# Reading a nanobody interface on a DUF4183 protein

A leucine on one strand of the target lay at the heart of this binding site, contacted from both CDR2 and CDR3 of the starting nanobody. The target was a DUF4183 domain-containing protein from Bacillales, possibly a single domain of it.

Target sequence: MAASLINPNFKSKKYYVLASAGTITGSDLDLAANLFVDDNGAPITAFPNHAYFTLYINGMIQENGVATLTSSQLTILGGASLDGSDPIVLELGINF

Starting nanobody (VHH): EVQLVESGGGLVQAGGSLRLSCAASGFTFGIISDGWYRQAPGKQRVVVASIYAVDGTNYANSVKGRFTISRDNAKNTVYLQMNSLKPEDTAVYYCARDYLLDGEFHRSWGQGTQVTVSS

A model of the two together, with the target as the first chain:
Amino acid sequence: MAASLINPNFKSKKYYVLASAGTITGSDLDLAANLFVDDNGAPITAFPNHAYFTLYINGMIQENGVATLTSSQLTILGGASLDGSDPIVLELGINF
Amino acid sequence: EVQLVESGGGLVQAGGSLRLSCAASGFTFGIISDGWYRQAPGKQRVVVASIYAVDGTNYANSVKGRFTISRDNAKNTVYLQMNSLKPEDTAVYYCARDYLLDGEFHRSWGQGTQVTVSS
């Protein structure tokens, strides 16, 4: 009898903000979770638990080392150099 | 799709005030932010003020304390109050709306309104 593979349940959730909403600390850009909206345009208070995250700046995917993420804040290393009008999209891969 | 129409531009003496309006029409989607941008002759378009869906504003350093962005959601209109105007503020001013459509980020622009500040 062959063992069944468990099909993982994954969803992605995307969150959106402009770079100008954040706070510059040294060379970095700090973006509190409560500045983001979800896919419906609804504000959030915290980022959900996730297996991984992917960061898009101005539509371009970024390497993982560009940012740190907690439940309350996204920090983009070197993000002080971003144009304030740059869209930032945070995609979370969520196991459920 | 969102349509944006600016108004309120014109000629004003240095030290004067103007109030720009940006009337949005079409569906109210998942709005992320609204902003005012300006483009001076021979220069690139730059953001001067932003107002976010999650209450909050941001301003370019050159306009802080002089310009105030606000929004009237009932009228679907965004305003820019410009006080203590300087000749350096002379530009075409554009409003922009950032919104989600089918899970994708979009930005729509108005046609622009001229602001000229004479010395």
């Amino acid at each position: 009898m062959a063992a069944s593979l468990i099909n993982p349940n994954f969803k992605s959730k995307k969150y959106y903000v402009l770079a100008s909403a954040g706070t510059i600390t040294g060379s970095d850009l700090d973006l509190a979770a409560n500045l983001f909206v979800d896919d419906n345009g609804a504000p959030i208070t915290a980022f959900p638990n996730h297996a991984y995250f992917t960061l898009y700046i101005n539509g371009m995917i970024q390497e993982n080392g560009v940012a740190t993420l907690t439940s309350s804040q996204l920090t983009i290393l070197g993000g002080a150099s971003l144009d304030g009008s740059d869209p930032i999209v945070l995609e979370l891969g969520i196991n459920f | 799709e969102v349509q944006l129409v600016e108004s309120g531009g014109g000629l004003v003496q240095a030290g004067g005030s103007l109030r720009l309006s940006c009337a949005a029409s079409g569906f109210t989607f998942g709005i992320i932010s609204d902003g005012w941008y300006r483009q001076a002759p021979g220069k690139q378009r730059v953001v001067v003020a932003s107002i976010y869906a999650v209450d909050g504003t941001n301003y370019a350093n050159s306009v802080k304390g002089r310009f105030t962005i606000s929004r009237d959601n009932a009228k679907n209109t965004v305003y820019l109050q410009m006080n203590s105007l300087k000749p350096e503020d002379t530009a075409v001013y554009y409003c922009a709306r950032d919104y989600l459509l089918d899970g994708e980020f979009h930005r729509s622009w108005g046609q622009g309104t001229q602001v000229t500040v004479s010395s």

All structures and outcomes here were computed rather than measured, and real binding may differ. Numbering runs sequentially along each chain, not by an antibody scheme, and residues belong to the binder unless assigned to the target. Each variant was built from, and compared with, the best design so far.

## p.Phe105Thr

The p.Phe105Thr variant was predicted to be a far weaker binder than the starting design. In CDR3, Phe105 had rested against target Leu18 and Pro87. With threonine no reliable complex emerged, suggesting that a small polar side chain could not cover this hydrophobic patch.

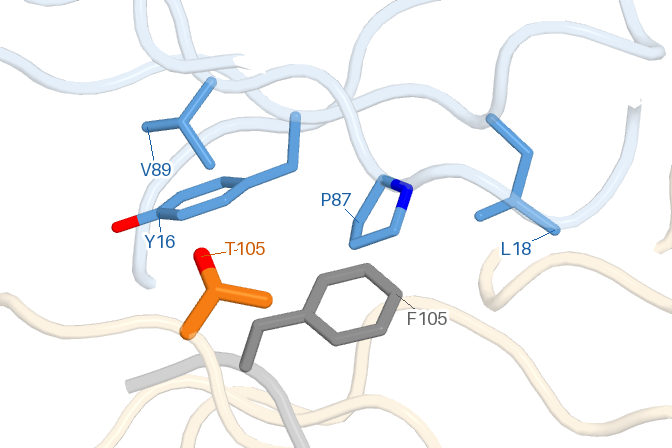
Close-up of p.Phe105Thr, with the old side chain gray, the new one orange, and target Tyr16, Leu18, Pro87 and Val89 blue. In every panel, a dashed line is a polar contact in that particular model; the text goes by what most predictions agree on, which may be fewer bonds.

## p.Val54Ile + p.Asn58Leu

After p.Val54Ile + p.Asn58Leu, the modelled interface was much less stable. In CDR2, Val54 had touched target Pro43, while Asn58 contacted target Ser20 and hydrogen-bonded to its backbone. Leucine's side chain cannot make that bond, but either mutation could explain why the binder lost its defined position.

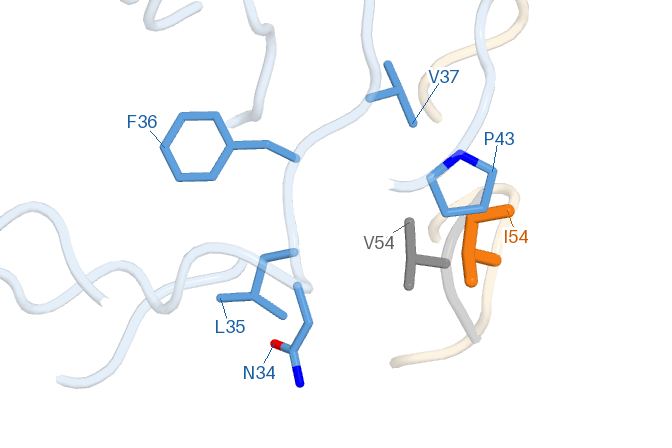
p.Val54Ile overlaid on the earlier pose, with target Asn34, Leu35, Val37 and Pro43.

## p.Asp98Asn

Upon p.Asp98Asn, the complex was predicted to form far less readily. Asp98 in CDR3 had lain against target Leu18, and the variant could not be placed with confidence. Asparagine is similar in size but neutral, so charge may have mattered, although a leucine contact does not explain why.

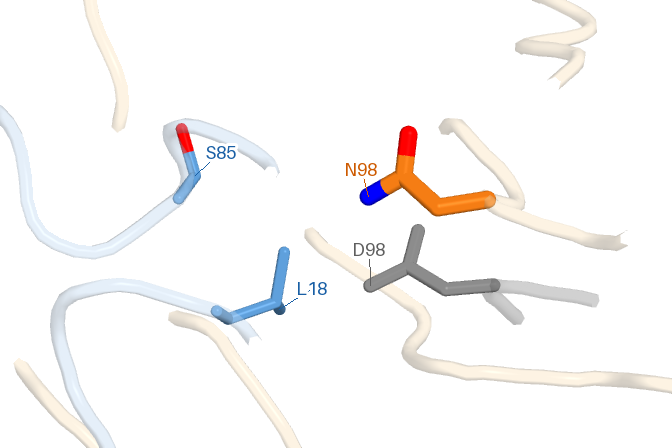
p.Asp98Asn beside target Leu18 and Ser85.

## p.Ser33Glu + p.Tyr52Val

The pair p.Ser33Glu + p.Tyr52Val was a large predicted setback. Ser33 in CDR1 had grazed target Leu18, whereas Tyr52 in CDR2 packed against target Leu18 and Ala21 and hydrogen-bonded to target Ser20 and Ala21. No convincing arrangement remained, perhaps because valine lacks tyrosine's reach and hydroxyl, or because glutamate brought charge near a nonpolar surface.

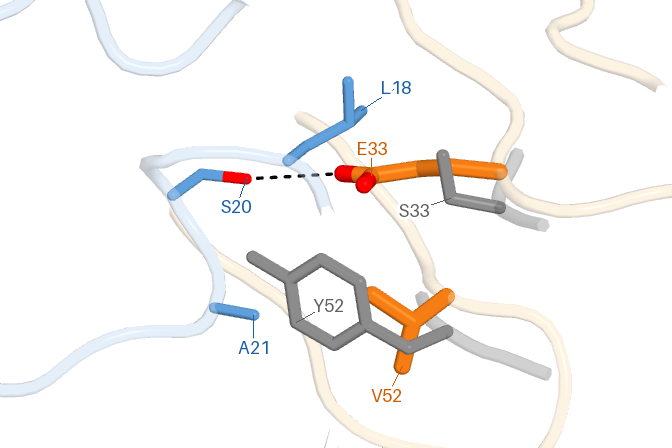
p.Ser33Glu + p.Tyr52Val with target Leu18, Ser20 and Ala21.

## p.Ser50Asp + p.Gly103Leu

Carrying p.Ser50Asp + p.Gly103Leu, the binder was expected to attach much less firmly. Ser50 in CDR2 had brushed target Ser20, and the backbone of Gly103 in CDR3 had hydrogen-bonded to target Lys14 and Tyr16. Docking became uncertain. Leucine may have obstructed that close approach, though the added charge could also have contributed.

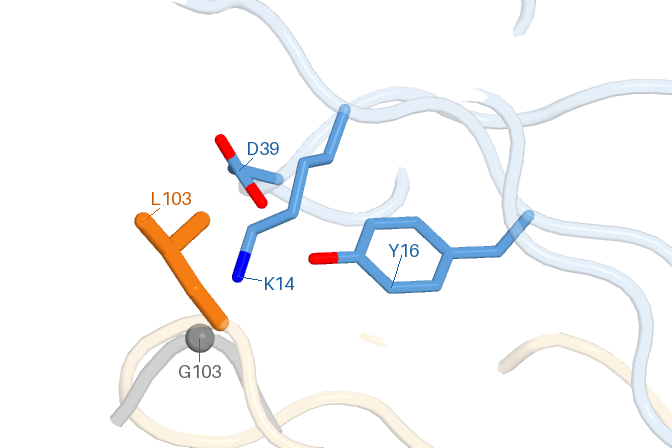
p.Gly103Leu overlaid on the earlier pose, with target Lys14, Tyr16 and Asp39.

## p.Ile32Trp + p.Gly103His

The combination p.Ile32Trp + p.Gly103His was instructive because it severely impaired predicted binding. Ile32 in CDR1 had leaned on target Tyr16, which also bonded to the Gly103 backbone. Enlarging both neighbors plausibly crowded the tyrosine, but there was no trustworthy pose to confirm this.

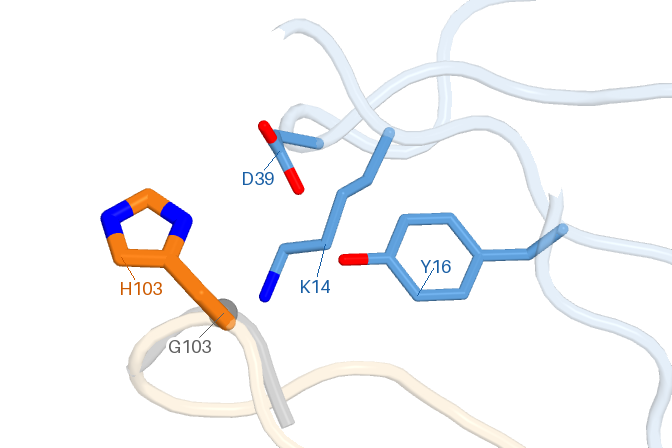
p.Gly103His overlaid on the earlier pose, with target Lys14, Tyr16 and Asp39.

## p.Ile32Leu + p.Phe105Leu

The p.Ile32Leu + p.Phe105Leu variant was modelled as a far weaker binder. Ile32 had met target Tyr16, and Phe105 had covered target Leu18 and Pro87. Both replacements were hydrophobic, yet no clear binding mode survived, suggesting that shape mattered at one or both positions.

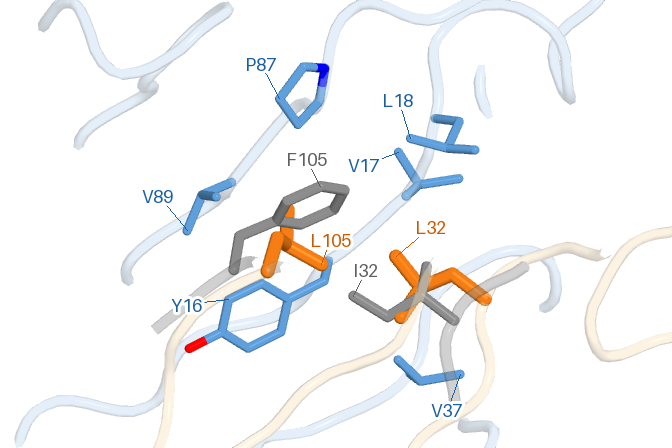
p.Ile32Leu + p.Phe105Leu with target Tyr16, Leu18, Val37 and Pro87.

## p.Ser50Asn + p.Asp98Gly

After p.Ser50Asn + p.Asp98Gly, the computed interface was far less stable. Ser50 had sat at the edge of target Ser20, and Asp98 against target Leu18. The variant's placement was unresolved: glycine may have loosened CDR3, or asparagine may have fitted poorly.

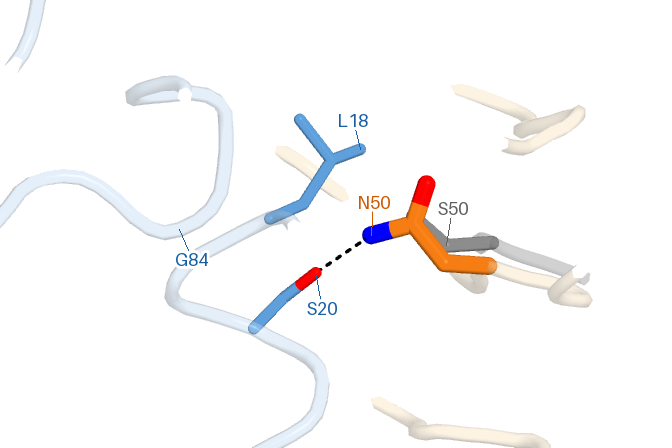
p.Ser50Asn near target Leu18, Ser20 and Gly84.

## p.Gly30Ala + p.Arg107Lys

Upon p.Gly30Ala + p.Arg107Lys, the complex was expected to form less readily. Ala30 in CDR1 skimmed target Asn40 and Gly41, as glycine had. In CDR3, the shorter lysine lost arginine's hydrogen bond to the backbone of target Ser85.

Elsewhere, framework Tyr37 left target Ser85, Tyr52 lost its bond to target Ala21, and Asn58 stopped packing against target Ser20. New contacts from Ile32 to target Leu18 and Val54 to target Asn34 apparently did not compensate. The starting design remained the best so far.

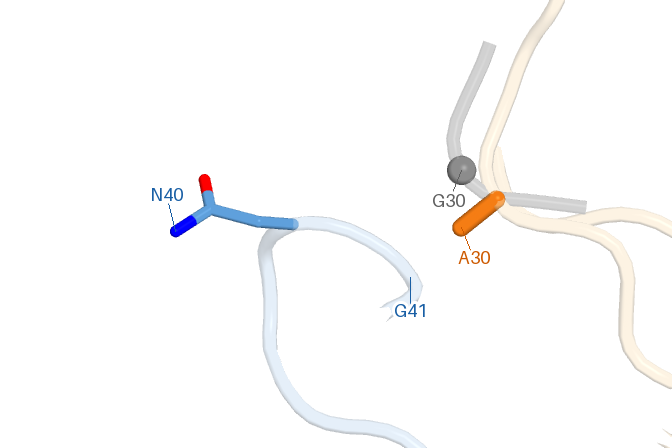
p.Gly30Ala beside target Asn40 and Gly41.

## p.Phe29Ser

The mutation p.Phe29Ser was a predicted improvement and was carried forward. Phe29 in CDR1 had made no consistent target contact, while serine lightly touched the target loop at Asp39, Asn40 and Gly41. A small polar residue may have suited this polar loop, although such faint contacts hardly explain the gain.

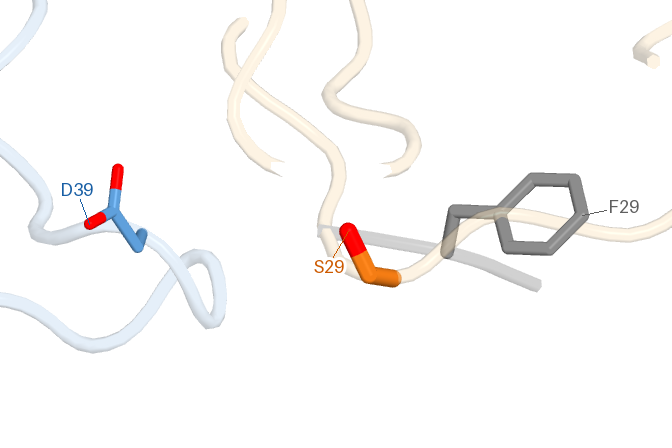
p.Phe29Ser near target Asp39.

## p.Ala53Pro + p.Asn58Lys

Carrying p.Ala53Pro + p.Asn58Lys, the binder was predicted to attach far less firmly than the Ser29 design. Ala53 in CDR2 had just reached target Val37, and Asn58 had bonded to the backbone of target Ser20. No dependable pose remained. Proline may have strained the loop, or lysine may have been too long to preserve the bond.

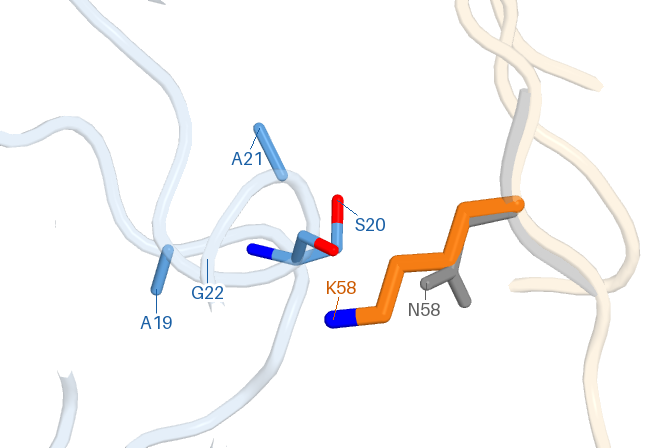
p.Asn58Lys overlaid on the earlier pose, with target Ala19, Ser20, Ala21 and Gly22.

## p.Ile32Leu + p.Ala53Pro

The pair p.Ile32Leu + p.Ala53Pro merited attention because it impaired modelled binding. Residue 32 moved from target Tyr16 to target Leu18 and Val37, and Pro53 made no lasting contact.

The binder shifted, gaining a backbone hydrogen bond between Gly30 and target Gly41, and Phe105 contacts with target Tyr16 and Val89. The losses seemingly weighed more: Tyr37 parted from target Ser85, Val54 left target Pro43, and Tyr52 lost its bond to target Ala21.

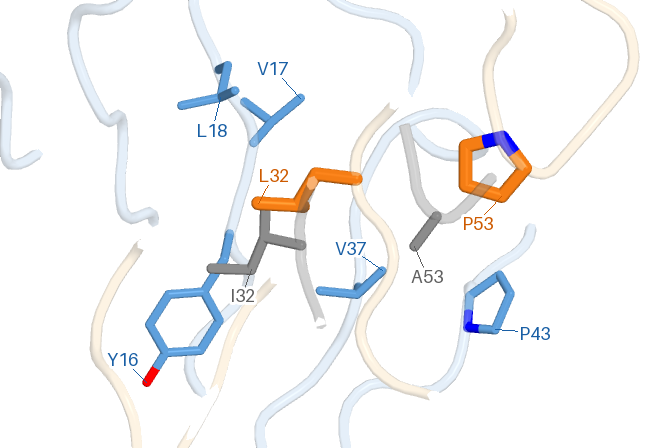
p.Ile32Leu + p.Ala53Pro with target Tyr16, Leu18, Val37 and Pro43.

## p.Ile32Leu

The variant with p.Ile32Leu alone was predicted to be a far weaker binder than the best design so far. Leucine traded target Tyr16 for target Val37. Tyr52 lost hydrogen bonds to target Ser20 and Ala21, and Tyr37 left target Ser85, although Val54 and Phe105 gained contacts. Simply moving the side chain's branch point apparently disturbed distant parts of the interface.

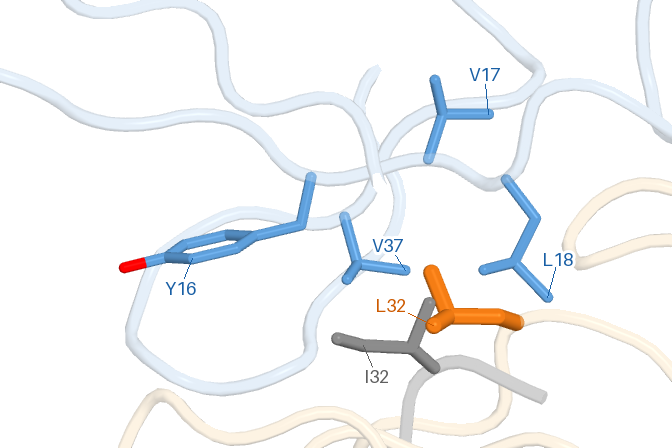
p.Ile32Leu with target Tyr16, Val17, Leu18 and Val37.

## p.Phe105Trp + p.Arg107Lys

After p.Phe105Trp + p.Arg107Lys, the modelled interface was more stable, and both mutations were retained alongside Ser29. Tryptophan kept the contacts with target Leu18 and Pro87 and added target Tyr16, Val17 and Val89. Lys107 only grazed target Ser85, where arginine had made a hydrogen bond, and Tyr37 lost its contact there. The broad indole ring plausibly outweighed these losses, but this pair alone could not establish that.

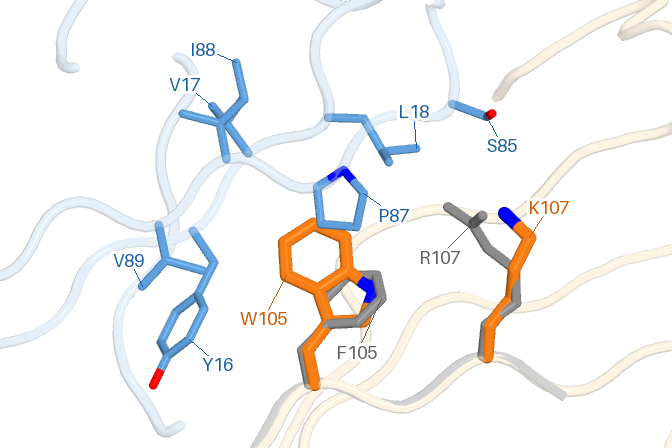
p.Phe105Trp + p.Arg107Lys with target Tyr16, Val17, Leu18, Ser85, Pro87 and Val89.

## p.Trp105Phe

Upon p.Trp105Phe, the complex was computed to form much less readily. Phenylalanine missed target Val17 while keeping the rest of the patch. Ile32 also lost target Tyr16, Tyr52 lost target Leu18, and Gly103 lost its bond to target Lys14. Because Lys107 stayed, this reversal isolated the contribution of tryptophan, which seemed to seat all three loops.

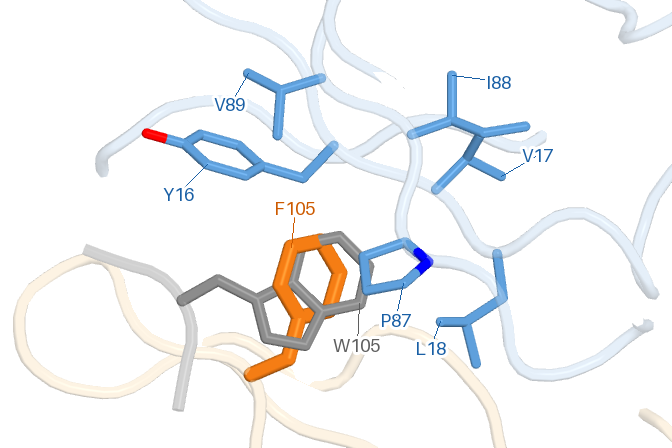
p.Trp105Phe with target Tyr16, Val17, Leu18, Pro87 and Val89.

## p.Ile32Leu alongside Trp105

In the Trp105 design, p.Ile32Leu was a large predicted setback. This time leucine kept the contact with target Tyr16 and added target Val37, so the contacts did not explain the result. Isoleucine's branching near the backbone may have helped to shape CDR1.

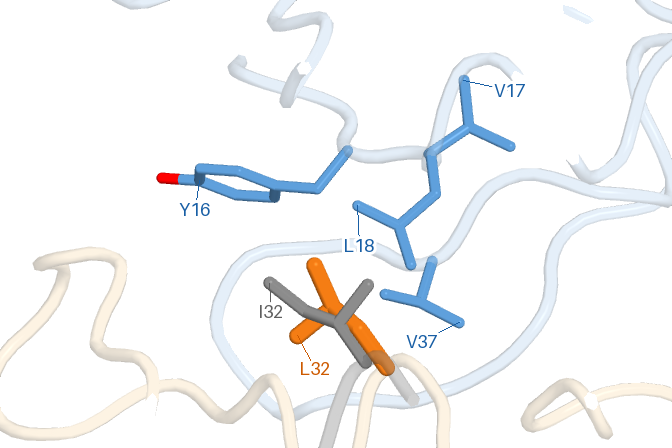
p.Ile32Leu beside target Tyr16, Val17, Leu18 and Val37.

## p.Val54Ala + p.Trp105Phe

Carrying p.Val54Ala + p.Trp105Phe, the binder was expected to attach far less firmly. Val54 had nestled against target Leu35 and Pro43, whereas alanine merely brushed target Asn34. Phe105 again missed target Val17, Ile32 left target Tyr16, and Tyr52 lost target Leu18 and its bond to target Ala21. Since p.Trp105Phe was costly by itself, alanine's share remained unclear.

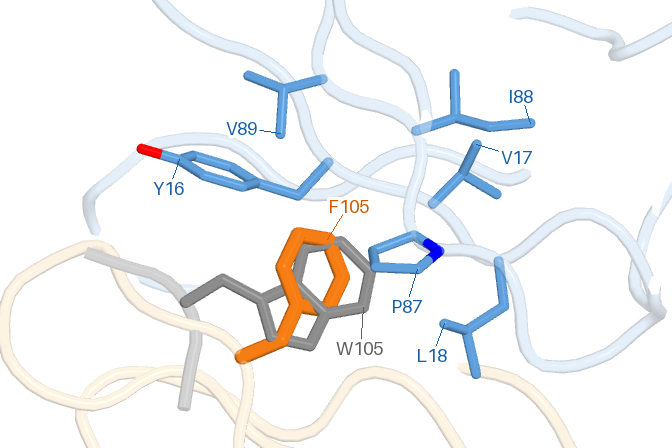
p.Trp105Phe beside target Tyr16, Val17, Leu18, Pro87 and Val89.

## p.Ser33Asp

The mutation p.Ser33Asp deserved a look because it sharply reduced predicted binding. Ser33 by then sat against target Leu18, and aspartate left the binder without a credible placement. Burying a carboxylate beside a hydrophobic side chain was probably too costly.

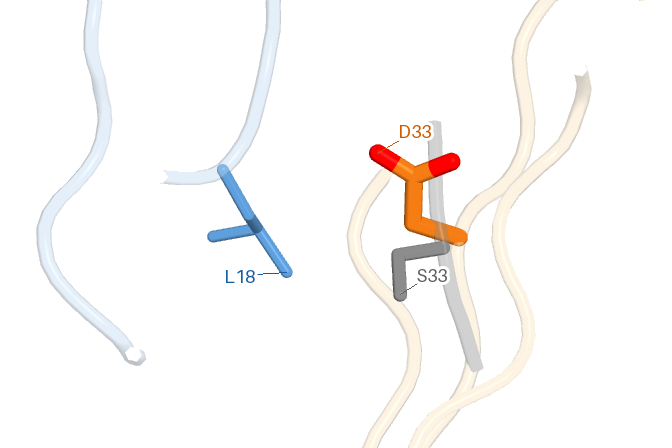
p.Ser33Asp overlaid on the earlier pose, with target Leu18.

## The resulting design and the target's preferences

The best design overall carried p.Phe29Ser + p.Phe105Trp + p.Arg107Lys. It was predicted to be far better than the start, with moderate confidence in its modelled interface.

Final sequence: EVQLVESGGGLVQAGGSLRLSCAASGFTSGIISDGWYRQAPGKQRVVVASIYAVDGTNYANSVKGRFTISRDNAKNTVYLQMNSLKPEDTAVYYCARDYLLDGEWHKSWGQGTQVTVSS

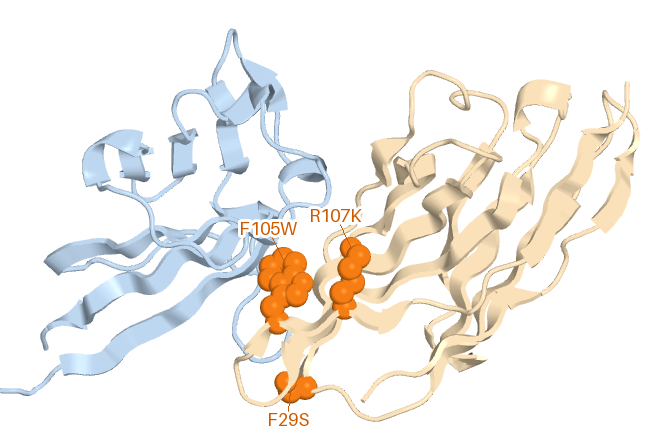
The whole final complex, with the target pale blue, the binder pale orange, and the side chains changed from the start as orange spheres.

The predictions favored a broad aromatic side chain, tryptophan, at binder position 105, spread over target Tyr16, Val17, Leu18, Pro87 and Val89. Around it, they favored isoleucine at 32 against target Tyr16, and a small neutral serine at 33 and aspartate at 98 beside target Leu18. Serine was preferred to phenylalanine at peripheral position 29, while Lys107 had no demonstrated benefit of its own.

The favored design also kept hydrogen bonds from Tyr52 and Asn58 around target Ser20, backbone bonds from Gly103 to target Lys14 and Tyr16, and nonpolar packing by Val54 and Leu100. Evidence here was thinner, since Leu100 was never varied and the others changed only in pairs.

The predictions argued against smaller side chains at 105, leucine at 32, negative charge at 33, loss of the carboxylate at 98 and, more tentatively, bulk at 103.